# Side-chain swaps in a nanobody designed against a DUF503 protein

The target was a bacterial DUF503 domain-containing protein: MVVASQTWELSLHGCASLKQKRSVIRSLRDRLRSKFNVSVAETGLQDVHARALLTIAVVSSDGRLVQSVLDKADRLVEEHGVATIVRVDREVY

The starting nanobody, numbered sequentially along its chain, was: QVQLQESGGGLVQAGGSLRLSCAASERIFSVFAIGWFRQAPGREREFLAQIRPYGSITYYAESVKDRTTISRDNAKNTVYLEMNNLNADDTGIYFCAADRRRDRPLTEEADYWGQGTQVTVSS

The two are predicted to dock like this:
Amino acid sequence: MVVASQTWELSLHGCASLKQKRSVIRSLRDRLRSKFNVSVAETGLQDVHARALLTIAVVSSDGRLVQSVLDKADRLVEEHGVATIVRVDREVY
Amino acid sequence: QVQLQESGGGLVQAGGSLRLSCAASERIFSVFAIGWFRQAPGREREFLAQIRPYGSITYYAESVKDRTTISRDNAKNTVYLEMNNLNADDTGIYFCAADRRRDRPLTEEADYWGQGTQVTVSS
């Protein structure tokens, strides 16, 4: 059994309000859930309209599948175009 | 420990080409920006190029962009620097560097550095 998480710190250029931020984050969460069998949540910086921490978690008996999902999720977020990835932290438990 | 290891240095004739390799751990290769610096004798370390995971986003120093290519091989967790039309000013120690920060060019404050590989250009 492999459990892993991946957290993106995002910069949300052009978001002037928490309302605009919530729309961008909802779009990212929805896309991640539609493409991957992962749990997704905003896990920090909730009160900062120009920044967010977005975390996914994945579990599988196949560690290569876990790595593949995390890599593809990172590509999806990178290519989204509205948020800029400041940094990424990946943890395997 | 995360590890970066350069290879491919050595003696090159002027007008020739180099191809350097930076082997990275799977974790660094997957999520870090990875790039190259060089340090000529008596000079400060100089940024050359960097590449980000996915999307093939690359950045080059203006002084070398006309003759330099950075690339990655996902099967080998390796980043390559290729430079053509070498001259004596290209002599120095070439370093691979990696940084968790992906929203800016690499700097001297990068998280991880290789030991460096010597490139010497002879006339």

All structures and changes in binding described here were predicted by computation, and none was observed experimentally.

## The binding loops at the target's helical face and strands

The first candidate carried R102K in CDR3 of the binder. The arginine formed salt bridges with target D74 and E78, packed against I85 and V88, and shared a backbone hydrogen bond with V86. The swap was predicted to destabilize the complex relative to the starting design, which remained the baseline. No reliable pose emerged. Since lysine kept the charge, arginine's reach or its broad guanidinium group probably mattered.

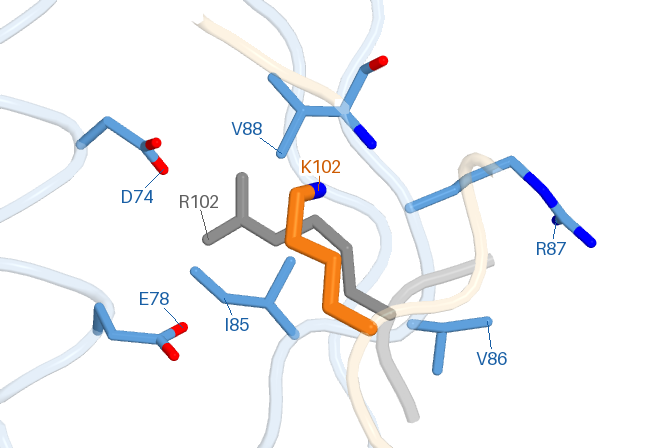
R102K overlaid on the baseline pose near target D74, E78 and V88, with the old side chain gray, the new one orange and target residues blue. Each close-up shows one of several predicted models, with close polar atoms joined by dashes; only those that persist from model to model count as bonds in the text.

S30L replaced a CDR1 serine that only grazed target D71, D74 and R90. The prediction was a less stable complex, and the binder's placement was uncertain. Leucine may have been a poor match for such charged surroundings.

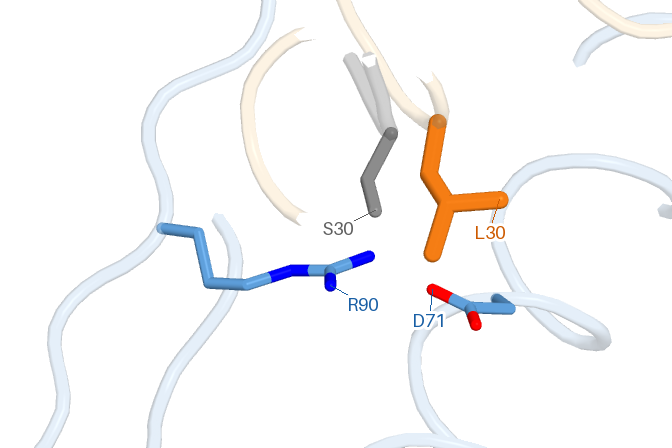
S30L beside target D71 and R90.

R27W/R102W put tryptophan in place of an arginine at the fringe of target R90 and of the arginine bridging to target D74 and E78. The pair was predicted to destabilize the complex and gave no dependable pose. Losing those salt bridges was a plausible cause, although the effect of R27W could not be separated.

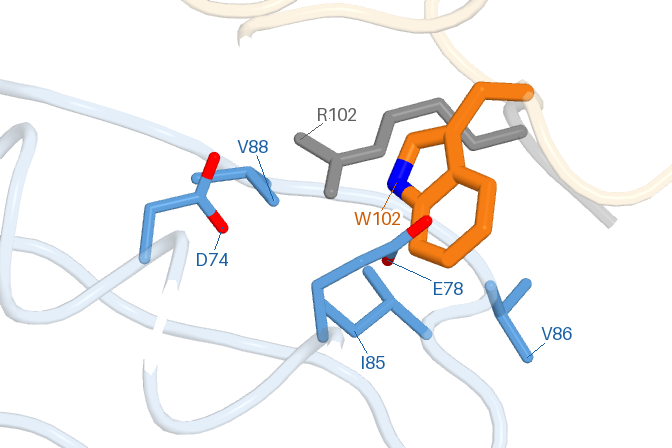
R102W overlaid on the baseline pose among target D74, E78, I85 and V88.

In S30D/Y54F, the serine near target D71 and D74 became acidic, and a CDR2 tyrosine resting on target D74 and R75 lost its hydroxyl. This candidate was computed to destabilize the complex, with its contacts unresolved. Repulsion between carboxylates, the loss of a hydrogen-bonding group, or both could have been responsible.

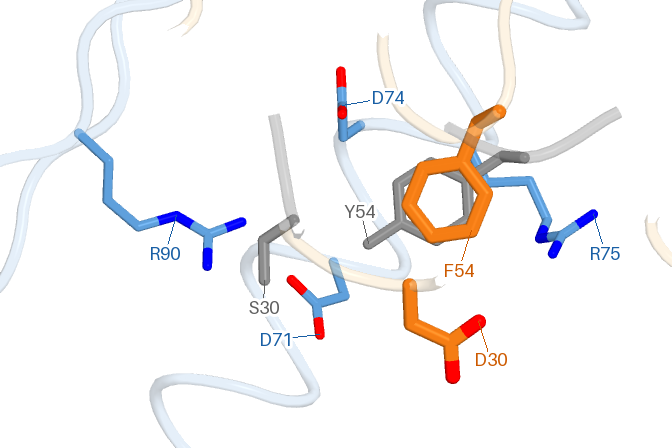
S30D and Y54F with target D71, D74, R75 and R90.

R101W altered a CDR3 arginine that lay against target V86, close to the like charge of target R87. Destabilization was predicted, and the binder could not be placed with confidence. Any relief of repulsion was apparently outweighed, perhaps because the rigid indole fitted less well than a flexible arginine.

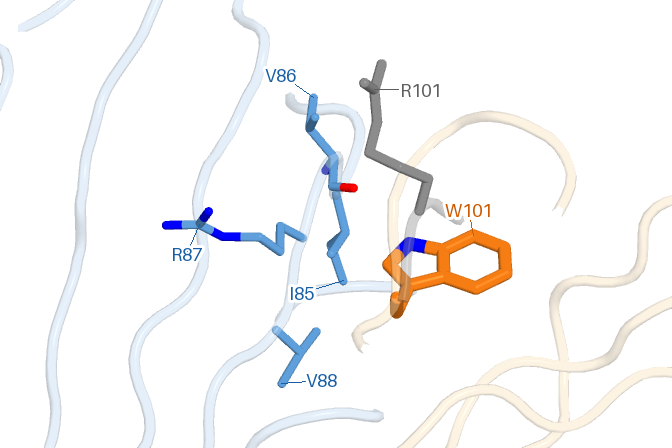
R101W beside target residues I85 to V88.

S30R/L106S combined a swap at the serine bordering target D71, D74 and R90 with one at a CDR3 leucine that had no persistent target contact. It was predicted to stabilize the complex and became the baseline. Binder R30 packed against target Q67 and formed a salt bridge with D71, despite lying near target R90, while binder S106 still made no lasting contact. Elsewhere, binder V31 gained packing against target R90, and binder R100 lost its packing against target R87. The salt bridge was the likeliest source of the gain, though neither swap was tried alone.

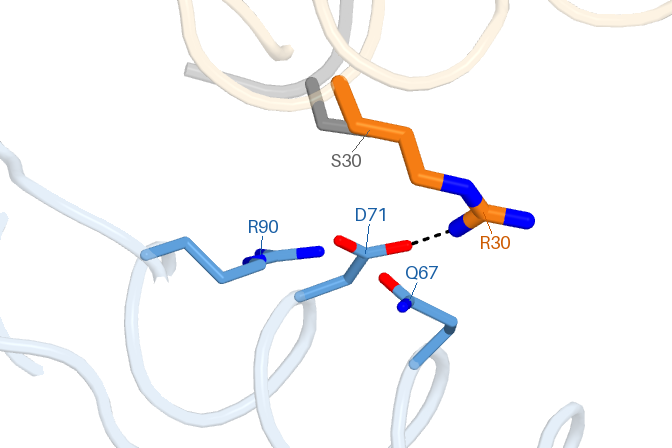
S30R with target Q67, D71 and R90.

## The strand around target V86 and the neighboring helix

R101Y/D103T changed a binder arginine that now lay against both target V86 and R87, and an aspartate that touched target V86. Compared with the new baseline, it was predicted to destabilize the complex. Both replacements kept their predecessors' packing, and a like-charge pairing was gone, so the contacts did not explain the result.

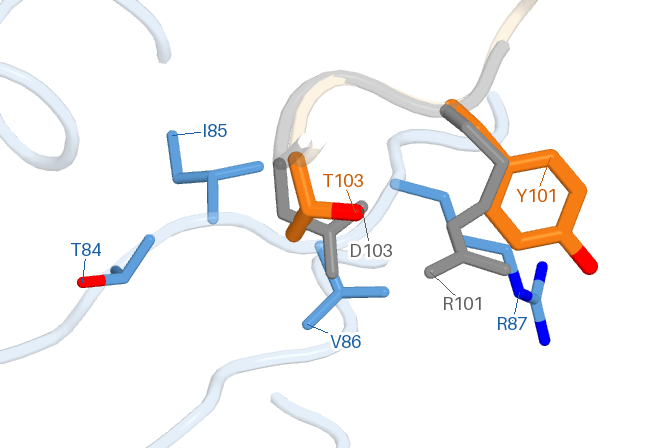
R101Y and D103T along target residues T84 to R87.

D103V changed only the aspartate resting on target V86. A large destabilization was predicted, with no credible pose. Valine might have seemed a natural partner for another valine, but the aspartate may have served another purpose, such as supporting the shape of the arginine-rich CDR3.

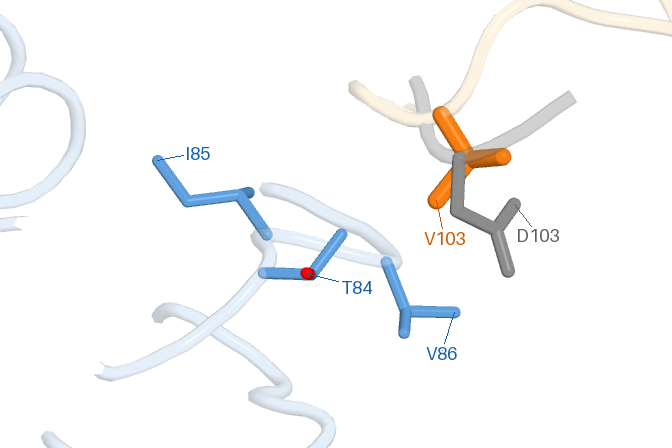
D103V near target T84, I85 and V86.

Next came Y54N/R101E. In this baseline, the tyrosine packed against target D74 and R75 and hydrogen-bonded to D74 and the backbone of D71, while the arginine lay along target V86 and R87. The swaps were predicted to destabilize the complex severely, leaving the binding mode undefined. Asparagine was probably too short to reproduce the tyrosine's contacts, and any attraction between the glutamate and target R87 did not rescue the pair.

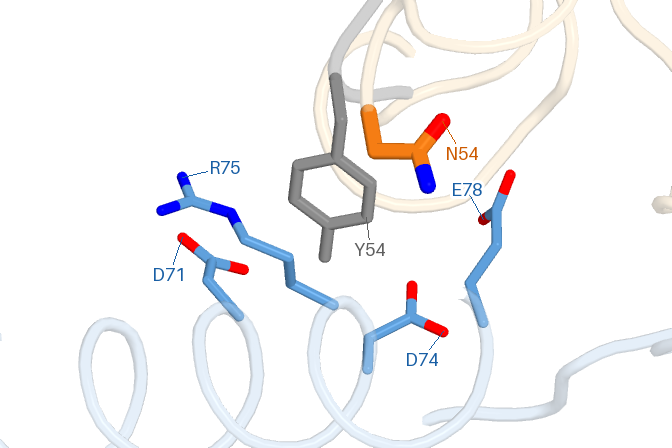
Y54N overlaid on the baseline pose near target D71, D74, R75 and E78.

V31E/Y54N paired the same tyrosine swap with a change to the CDR1 valine that sat against target V88 and R90. The modelled complex was strongly destabilized, and no trustworthy pose was found. Y54N was a suspect common to both candidates, but putting a carboxylate against the nonpolar target V88 could also have been costly.

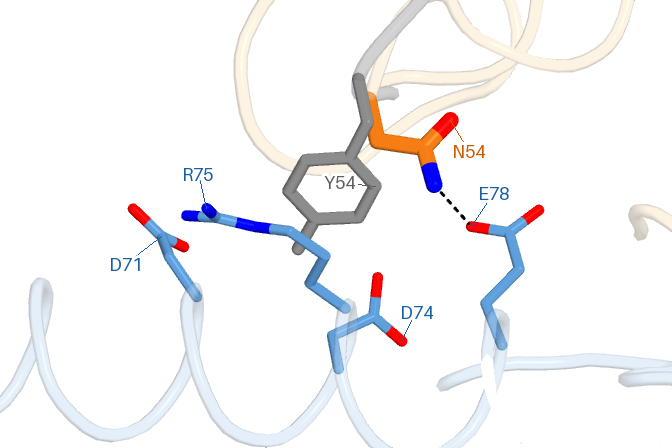
Y54N facing target D71, D74, R75 and E78.

R30K/V31L made conservative changes to the arginine paired with target D71 and the valine touching target V88 and R90. Predicted stability was essentially unchanged, and the baseline was kept. Binder K30 packed against target D71 and preserved the salt bridge, binder L31 packed only against target R90, and binder R101 lost its packing against target R87. Either basic side chain seemed able to serve at position 30.

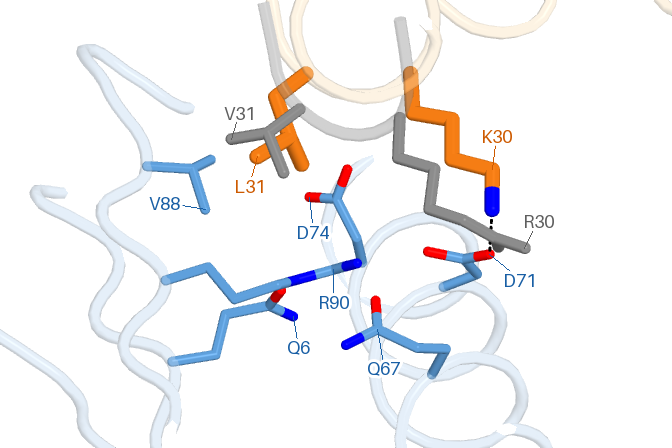
R30K and V31L with target Q67, D71, V88 and R90.

## CDR2 and its neighbors along the acidic helix

R52N/R100N removed a CDR2 arginine that formed a salt bridge with target E78 and a CDR3 arginine that sat near the positive charge of target R87. Together the swaps were predicted to stabilize the complex, and both were carried forward. Binder N52 made only marginal contact with target E78, whereas binder N100 hydrogen-bonded to the backbone of target V88. Exchanging repulsion for a hydrogen bond plausibly outweighed the lost salt bridge, although the separate contributions were unknown.

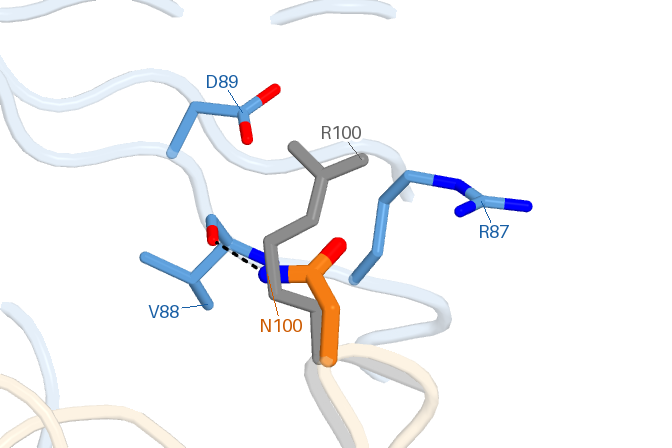
R100N beside target R87, V88 and D89.

Y54R replaced the tyrosine, which by then packed against target D74, R75 and E78 and hydrogen-bonded to D74 and the backbones of D71 and R75. The prediction was a more stable complex, and this candidate became the baseline. The arginine kept much of that footprint, extended its packing to target D71, and formed salt bridges with D71 and D74, though it approached target R90. Binder N52 gained a hydrogen bond to target E78, while binder R102 lost its salt bridge to E78 and its packing against target I85. The gain probably came from adding complementary charge in a side chain long enough to lie along the helix.

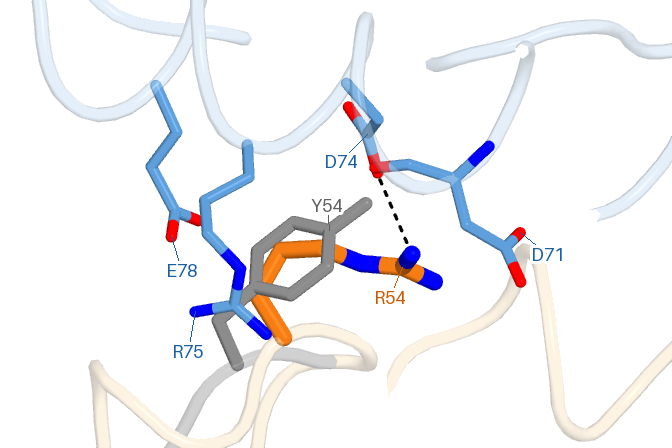
Y54R with target D71, D74, R75 and E78.

R54K/R102S changed that new arginine together with the one that still bridged to target D74, packed against V88 and bonded to the backbone of V86. This was predicted to destabilize the complex greatly, and the binder found no well-defined position. Both arginines had engaged target D74, so the pair may have weakened its hold from CDR2 and CDR3 at once.

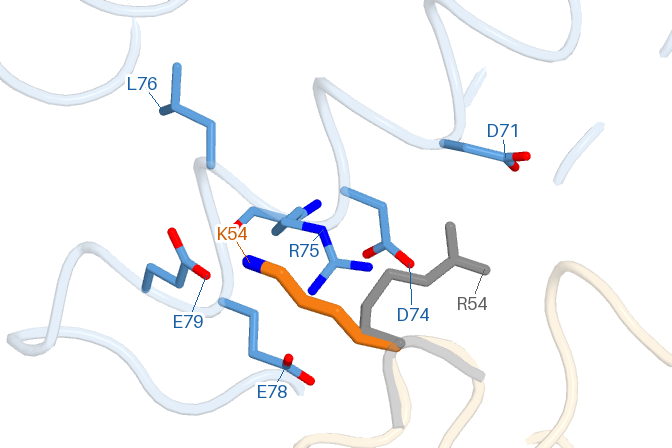
R54K overlaid on the baseline pose near target D71, D74, R75 and E78.

I57V shortened a CDR2 isoleucine that only brushed target E78. The complex was predicted to be about as stable as before, and the swap was not retained. Valine remained just as peripheral, which likely explained the tolerance. Binder N100 shifted its hydrogen bond from the backbone of target V88 to D89, and binder R54 lost its bond to the backbone of target D71.

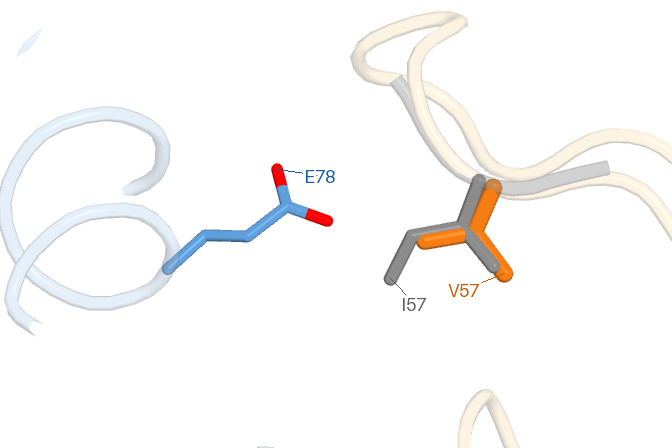
I57V near target E78.

R54D/R101V reversed the charge of the arginine paired with target D71 and D74 and put valine in place of the arginine lying on target V86 and R87. A large destabilization was computed, without a pose reliable enough to inspect. An aspartate facing the acidic helix was probably repelled, and the shorter side chain at binder position 101 may have added to the loss.

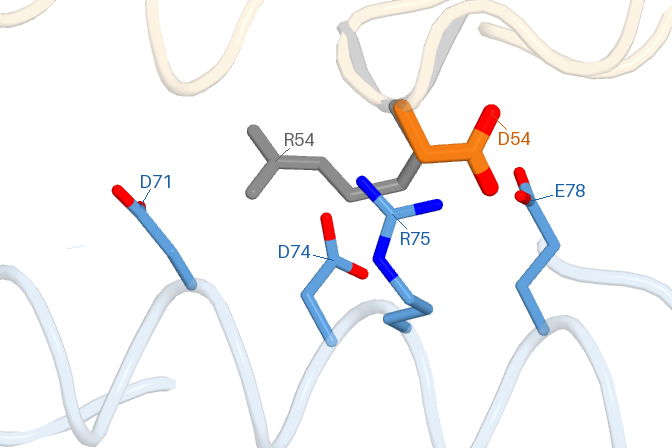
R54D overlaid on the baseline pose among target D71, D74, R75 and E78.

R30P/R54K altered the CDR1 arginine contacting target Q67 and D71 and the CDR2 arginine spanning target D71 to E78. The swaps were predicted to destabilize the complex sharply. Proline merely packed against target D71 and lysine against E78, with no salt bridge from either. Binder N52 and S56 lost their hydrogen bonds to target E78. A new backbone-to-backbone bond from binder N100 to target V88 and renewed packing of binder R102 against target I85 did not compensate. The lost charge pairing was the likely cause, and proline may also have constrained CDR1.

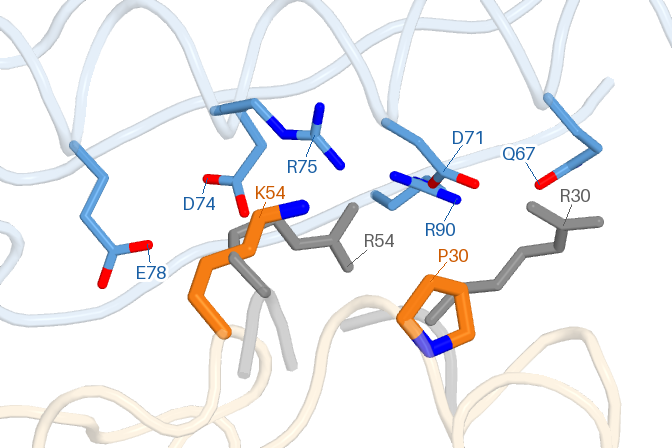
R30P and R54K with target Q67, D71, D74 and E78.

## The interface as a whole

The best design carried S30R/R52N/Y54R/R100N/L106S. It was predicted to form a far more stable complex than the starting nanobody, and its interface was modelled with confidence.

Its sequence was: QVQLQESGGGLVQAGGSLRLSCAASERIFRVFAIGWFRQAPGREREFLAQINPRGSITYYAESVKDRTTISRDNAKNTVYLEMNNLNADDTGIYFCAADNRRDRPSTEEADYWGQGTQVTVSS

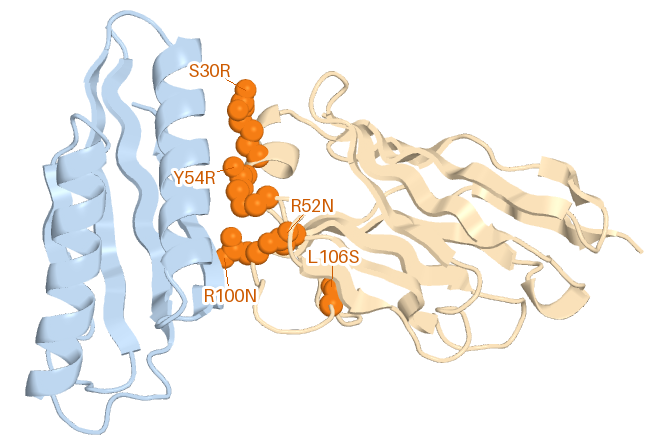
The whole final complex, with the target pale blue, the binder pale orange and side chains that differ from the start as orange spheres.

The predictions favored long, basic side chains facing target D71 and D74. Arginine was preferred at binder positions 54 and 102, where it combined salt bridges with packing, and every candidate with lysine at either position fared worse. Position 30 appeared to accept either arginine or lysine. Target E78 could be met by neutral hydrogen-bonding groups, supplied by binder N52 and S56.

Along the target's strand, the predictions favored backbone hydrogen bonds and close packing. Binder N100 bonded to target V88 without placing a positive charge beside R87, the backbone of binder R102 paired with target V86, and a small hydrophobic residue at binder position 31 covered target V88 and R90. Binder R101 and D103 were best left in place against target V86, even though the former sat near a like charge.

The changes to avoid, on these predictions, were hydrophobic or aromatic replacements at binder positions 30, 101 and 103, and any loss of R102. Short or acidic residues at position 54, acidic residues at 30 or 31, and proline at 30 also appeared unfavorable, although that evidence came only from paired swaps.